The binder covers a patch of strands and loops on the minor tail protein of an unclassified Laroyevirus, where aromatic and aliphatic side chains lie between a histidine-bearing loop and a positively charged edge. Every structure and outcome here is a prediction, with no measured binding behind it.

Target, possibly one domain of the protein: MSHDANPVRAAYVKQYAVEGAEVHYLHPHGKVRGVITRTTDASVWVKLELPGGQAPTFRFTQRETGEYVMSGKGKYGPTLNFTADPKYYGTL

Starting design, an 85-residue helical minibinder: SKKILRALKKKLDNYYDNAKKNMKNYGSKKQIKKMIKKFTILDIYIKSEQKKVPKSDDDIQDLYDEVELVILWVLGLIRKILKSQ

A model of the two together, with the target as the first chain:
């Protein structure tokens, strides 16, 4: 994946970043379903359905390349996949 | 503090990977319950320390979130191991 800014891709991905949207977080320890509970221009808050019945909420921020990651990851790290986005669900 | 949090996350990630590889030989039921208590206390401590950091300090707030996420992954795994006993 290119790590250069991509405003067209970022705008495309952002259309799916809406309250109530189903996402999957592609963590190294496992793929986790979540639901977006809050949005801002740059970020989403996702309630992650972790194993063991815990459902914490974490903030994910959109990078210039369009992916949503936990903000401390910089250009790299696990990303959110939006279930409604046909481009992203196909790469899982 | 960022350095300490990154080191803690690395230890937790390694612990998770080792526990997943060794699920059948993880330990006695008593030992597993002790570890659940230990990680529950750690989660409470991490949340408490996170509250002391300004909410506007995004990069350290996110690093605390990353650490807590891995703690919860570990708890989920060792609770699963306990049920399999």
């Amino acid at each position: 994946m290119s790590h250069d800014a991509n405003p067209v891709r970022a705008a495309y991905v952002k259309q799916y970043a809406v309250e109530g949207a189903e996402v999957h977080y592609l963590h190294p320890h496992g793929k986790v379903r979540g639901v977006i509970t809050r949005t801002t221009d740059a970020s989403v808050w996702v309630k992650l359905e972790l194993p063991g019945g815990q459902a914490p909420t974490f903030r994910f921020t959109q990078r210039e390349t369009g992916e949503y990651v936990m903000s401390g990851k910089g250009k790299y790290g696990p990303t959110l996949n939006f279930t409604a986005d046909p481009k992203y669900y196909g790469t899982l | 503090s960022k350095k300490i949090l990154r080191a803690l996350k690395k230890k937790l990630d390694n612990y998770y990977d080792n526990a997943k590889k060794n699920m059948k030989n993880y330990g006695s039921k008593k030992q597993i319950k002790k570890m659940i208590k230990k990680f529950t206390i750690l989660d409470i401590y991490i949340k408490s320390e996170q509250k002391k950091v300004p909410k506007s300090d995004d990069d350290i707030q996110d690093l605390y979130d990353e650490v807590e996420l891995v703690i919860l992954w570990v708890l989920g795994l060792i609770r699963k191991i306990l049920k399999s006993q």

The binder's helix 3 makes most of the contacts. Its L69, L72 and W73 cover a largely hydrophobic area that includes target Y25, L50, P56 and F58, while D58, D62 and E66 form salt bridges with target R59 or K73. From helix 1, D13 and Y16 meet target H29.

## Round 1: R79S

The R79S variant's affinity for the target is estimated to be close to that of the starting design, which is retained. On helix 3, R79 only grazes target Q54, and serine makes no lasting contact. The long, charged side chain seems to contribute little in this design.

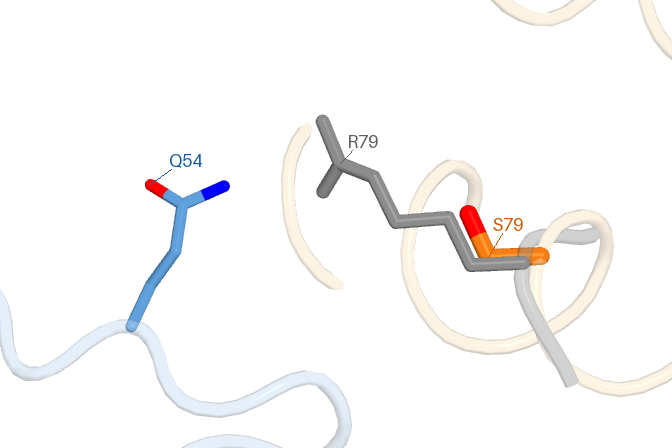
R79S near target Q54, with the old side chain gray, the new one orange and target residues blue. Throughout, dashed lines are the polar contacts of just the one model drawn; the description keeps to bonds found in a majority of the models.

## Round 2: E66T/L69M

Were the binder to take on E66T/L69M, the predicted result would be a large loss of binding. E66 normally lies against target M70 and pairs with K73, while L69 nestles among Y25, L50, F58 and M70. The variant cannot be placed reliably on the target. Losing the charge or exchanging leucine for flexible methionine could each be responsible.

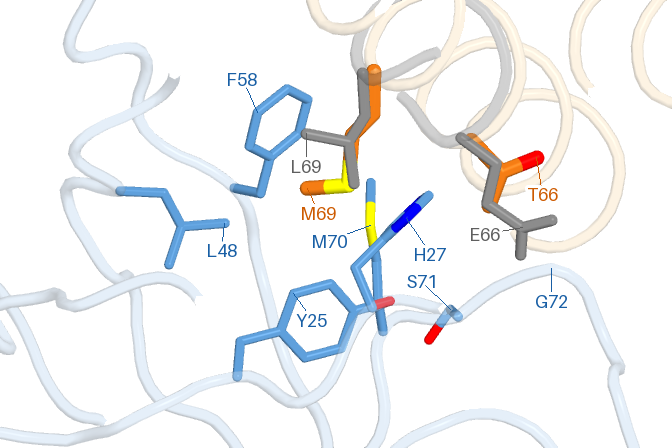
E66T/L69M beside target Y25, F58 and M70.

## Round 3: D65H/E66D

Against the target, D65H/E66D is predicted to perform far worse than the starting design. Histidine replaces an aspartate resting on target F58, and the shorter acid at 66 may struggle to reach target K73. These explanations are tentative, since no dependable binding arrangement emerges.

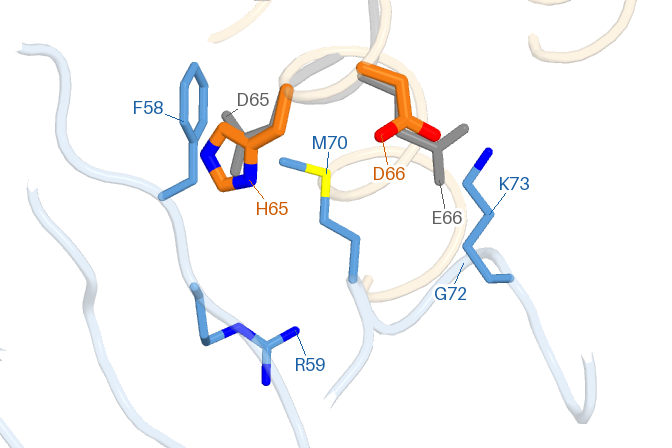
D65H/E66D laid onto the earlier design's pose, near target F58, R59, M70 and K73.

## Round 4: Y16W/L69I

The Y16W/L69I variant's affinity is estimated to be lower than the starting design's. Tryptophan leans on target H29 as tyrosine did. Isoleucine keeps target Y25 and F58 and picks up H27, but leaves L50 and M70. Branching closer to the backbone may fit this site less well, although the tryptophan could share the blame.

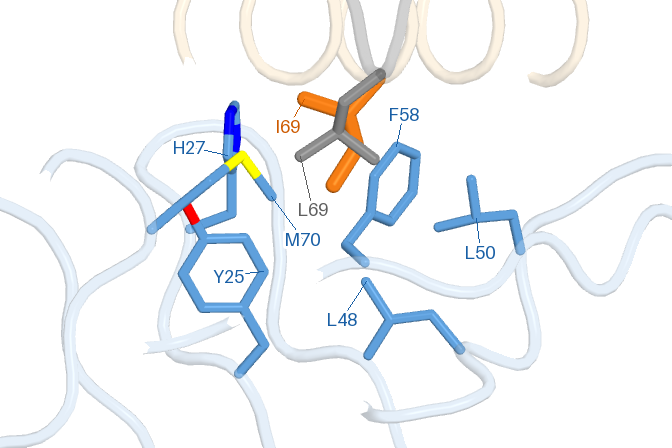
L69I among target Y25, H27, L50, F58 and M70.

## Round 5: L69Q/V70Q

Adopting L69Q/V70Q would bring a large predicted loss of binding. Q69 hydrogen-bonds to target Y25 and H27 and still touches F58, but gives up L50 and M70. Q70, replacing a valine that scarcely reached the target, bonds to H29, while binder D13 loses its hold on that histidine. The new hydrogen bonds apparently do not repay what they displace.

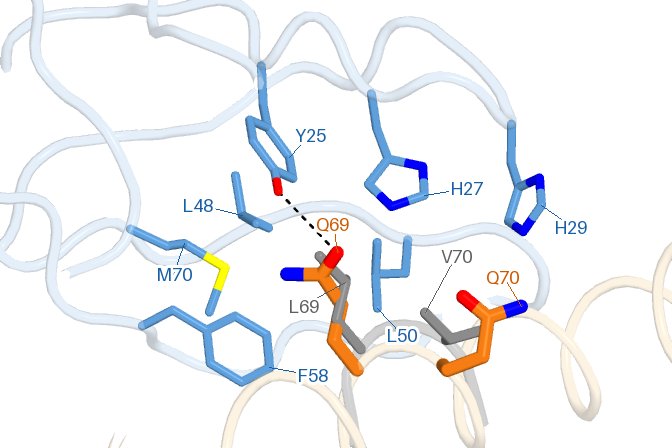
L69Q/V70Q with target Y25, H27, H29, L50, F58 and M70.

## Round 6: D17N

The D17N variant is predicted to perform better than the starting design and becomes the best design so far. Both aspartate and asparagine merely brush target H29 from helix 1, so the contacts do not explain the gain. Removing a negative charge near binder D13 might help.

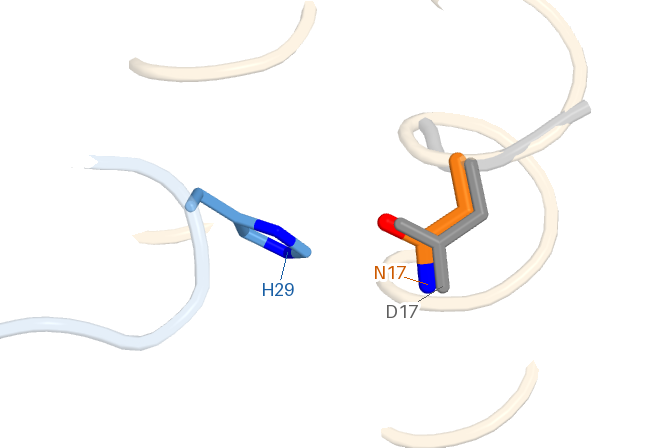
D17N beside target H29.

## Round 7: W73L

The W73L variant's estimated affinity is close to that of the best design so far, and tryptophan stays. Its broad ring system spans target H27, H29, G30, V32, L50 and P51, whereas leucine reaches only the histidines. A smaller hydrophobic residue seems sufficient, so lost contacts need not mean weaker predicted binding.

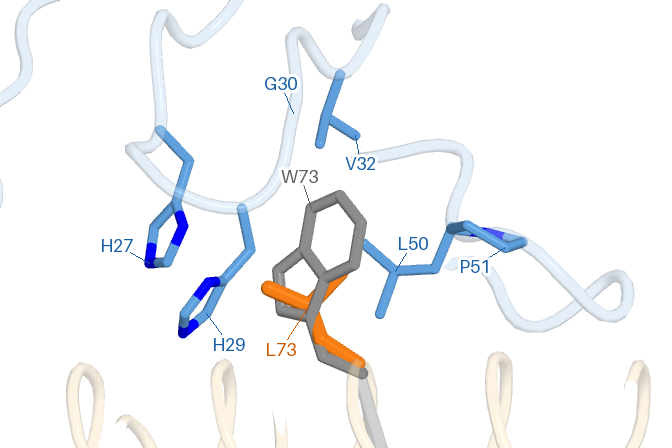
W73L facing target H27, H29, G30, V32, L50 and P51.

## Round 8: D13A/L69Q

With D13A/L69Q, the binder would be expected to lose much of its binding. Alanine cannot make D13's hydrogen bond to target H29, and glutamine puts a polar group where leucine meets target L50 and F58. The variant finds no convincing position. As in round 5, both sites are disturbed, so their effects remain entangled.

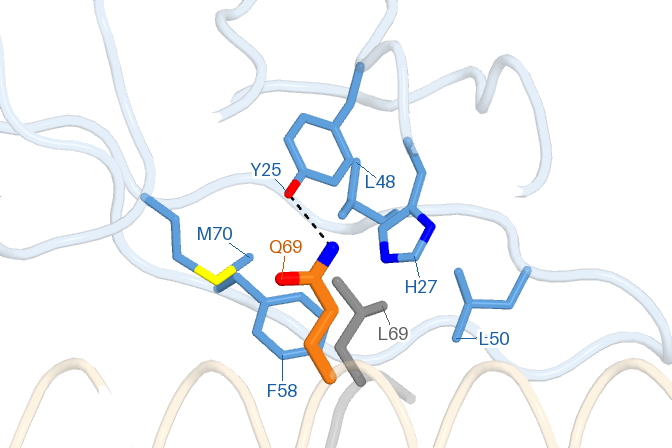
L69Q among target Y25, L50, F58 and M70.

## Round 9: D62G

The D62G variant is predicted to perform on par with the best design so far and is not carried forward. D62 forms a salt bridge with target R59 and rests on S71, while glycine only skims S71. This bridge appears dispensable, perhaps because binder D58 can also pair with R59.

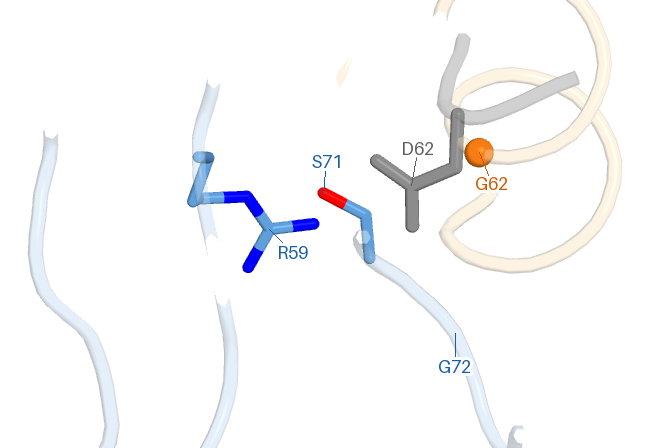
D62G near target R59, S71 and G72.

## Round 10: L75I

The L75I variant's affinity is estimated to be higher, making it the new best design so far. Leucine hardly reaches target Q54, but isoleucine settles against it, and binder R79 gains a hydrogen bond to the backbone of target G52. The change in branching may seat this end of helix 3 more snugly against the loop.

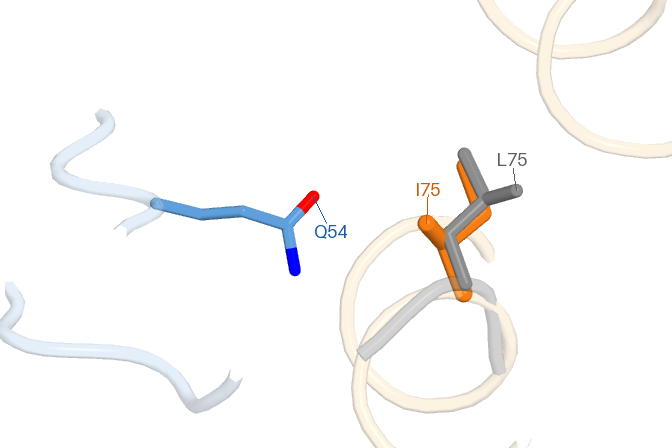
L75I next to target Q54.

## Round 11: D65Q/R79L

Were the binder to acquire D65Q/R79L, the predicted loss of binding would be large. Glutamine lengthens and neutralizes the residue on target F58, and leucine cannot supply R79's new bond to target G52. No trustworthy complex results. The tolerance of R79S in round 1 does not clear R79L, because that test preceded the bond.

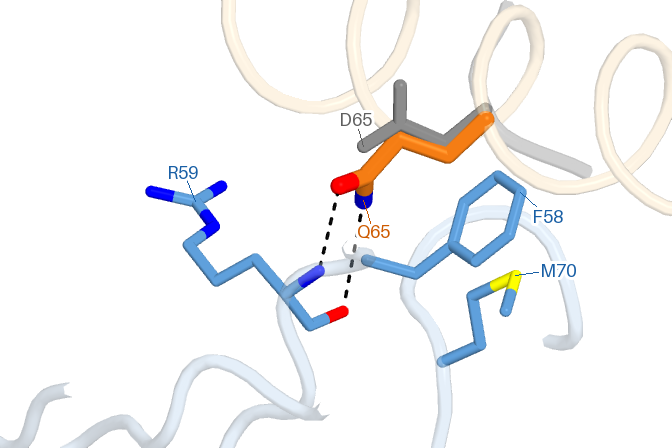
D65Q beside target F58, R59 and M70.

## Round 12: D62Y

D62Y is predicted to perform worse than the best design so far. Tyrosine trades the bridge to target R59 for contact with G72 and a hydrogen bond to K73. Binder E66 gains bonds to target Y25 and H27, but L69 loses target M70 and L72 loses L50. Since glycine was tolerated, the likelier problem is bulk that shifts the helix.

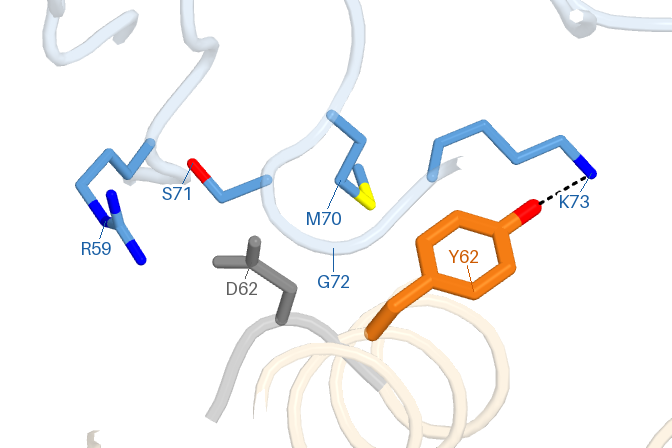
D62Y with target R59, M70, S71, G72 and K73.

## Round 13: D65E/L72D

The D65E/L72D variant's affinity is estimated to be far below that of the best design so far. E65 keeps target F58 and adds a hydrogen bond to S71. D72 bonds to target Q54 and stays on P56, but abandons leucine's contact with L50. The binder's D58 bridge also disappears, and R79 switches from target G52 to Q54. Placing a charge on a hydrophobic surface is a plausible cause, though neither mutation is tested alone.

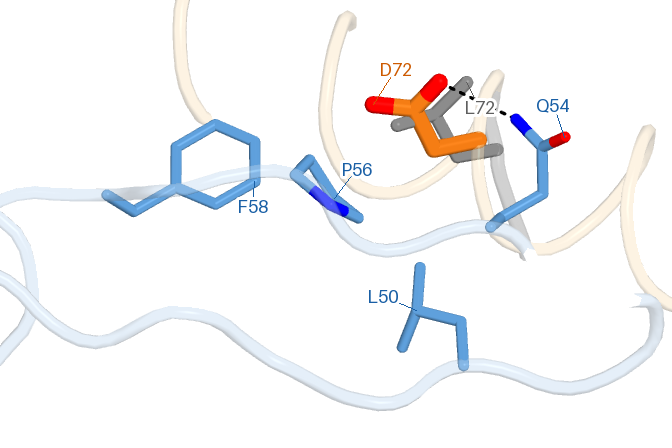
L72D among target L50, Q54, P56 and F58.

## Round 14: L72R

Introducing L72R would weaken predicted binding. Arginine preserves leucine's contacts with target L50, Q54 and P56, including the hydrogen bond from the binder's backbone to Q54, and binder L69 gains target H27. The contacts leave the loss unexplained, but a flexible, charged side chain may suit this surface less well than leucine.

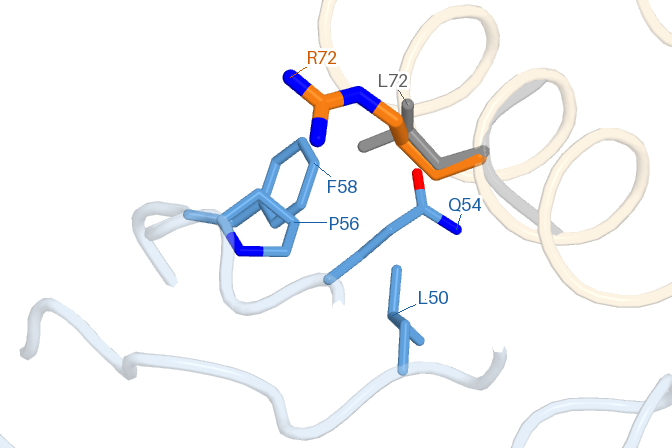
L72R against target L50, Q54, P56 and F58.

## Round 15: D62M

The D62M variant is expected to perform far worse than the best design so far. Methionine keeps target M70 and S71 but loses the R59 bridge, while binder L69 gains target H27. Glycine lost that bridge harmlessly, so a larger side chain again looks unwelcome. Why methionine fares worse than tyrosine is unclear.

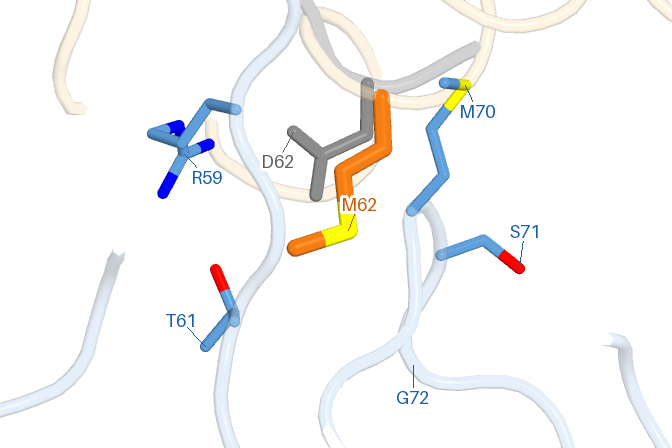
D62M beside target R59, M70 and S71.

## Round 16: W73F/K80E

The W73F/K80E variant's affinity is estimated to be higher, and it takes over as the best design so far. Phenylalanine retains target H27, H29, V32 and L50, exchanging G30 for P51. E80 just brushes target G52, where lysine had no stable contact. Binder D65, L69 and L72 also gain target M70, H27 and F58, respectively. The smaller ring may let the helix settle closer, but the charge reversal could also contribute.

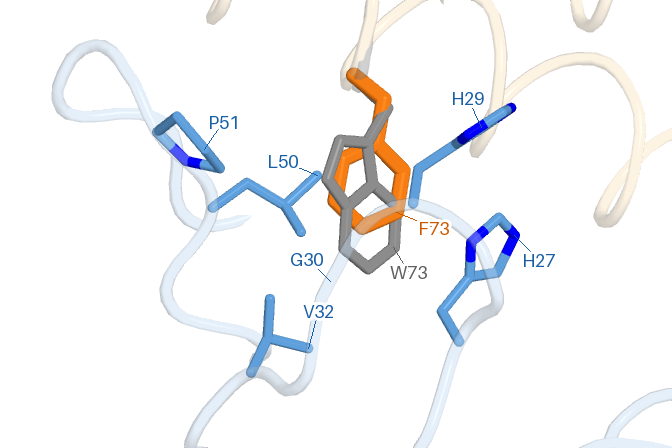
W73F facing target H27, H29, G30, V32, L50 and P51.

## Round 17: F73Q

Changing the binder by F73Q would bring a predicted loss of binding, so phenylalanine stays. Glutamine touches only target H29, releasing H27, V32, L50 and P51, and binder D62, D65 and L69 each lose contact with part of the target. Given that leucine was tolerated earlier, hydrophobic character seems to matter more here than an aromatic ring.

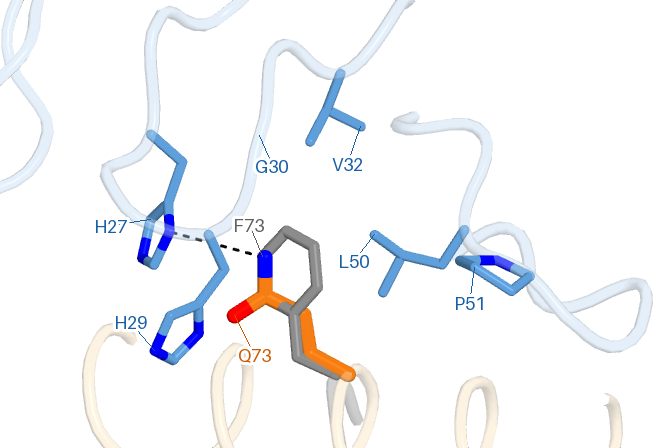
F73Q with target H27, H29, V32, L50 and P51.

## What the target wants from a binder

The best design overall comes from round 16 and carries D17N/W73F/L75I/K80E. Its modelled interface is confident, and it is predicted to bind far better than the starting design.

Final design: SKKILRALKKKLDNYYNNAKKNMKNYGSKKQIKKMIKKFTILDIYIKSEQKKVPKSDDDIQDLYDEVELVILFVIGLIREILKSQ

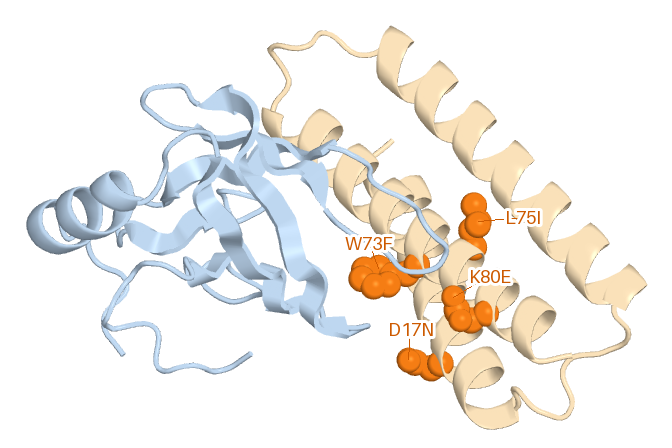
The final complex, with the target pale blue, the binder pale orange and side chains that differ from the start as orange spheres.

The predictions favor a hydrophobic center on helix 3: L69 against target Y25, H27, L50, F58 and M70; L72 against L50, P56 and F58; and F73 against H27, H29, V32, L50 and P51. Tryptophan and leucine also serve at 73. Polar or charged replacements in this center fare poorly, even when they add hydrogen bonds, although position 69 is only ever changed alongside another.

Around the center, the predictions favor I75 on target Q54, with R79 free to bond to the backbone of G52. On helix 1, D13 and Y16 hold target H29, with neutral asparagine preferred to aspartate at 17. E80 belongs to the best design, but its own contribution is unknown.

At the charged edge, binder D58 and D62 pair with target R59, and D59 with K73. Position 62 appears to need a small residue more than a charge, so tyrosine and methionine are best avoided there. Keeping D65 and E66 is the cautious choice, since every paired mutation involving either brings a large predicted loss.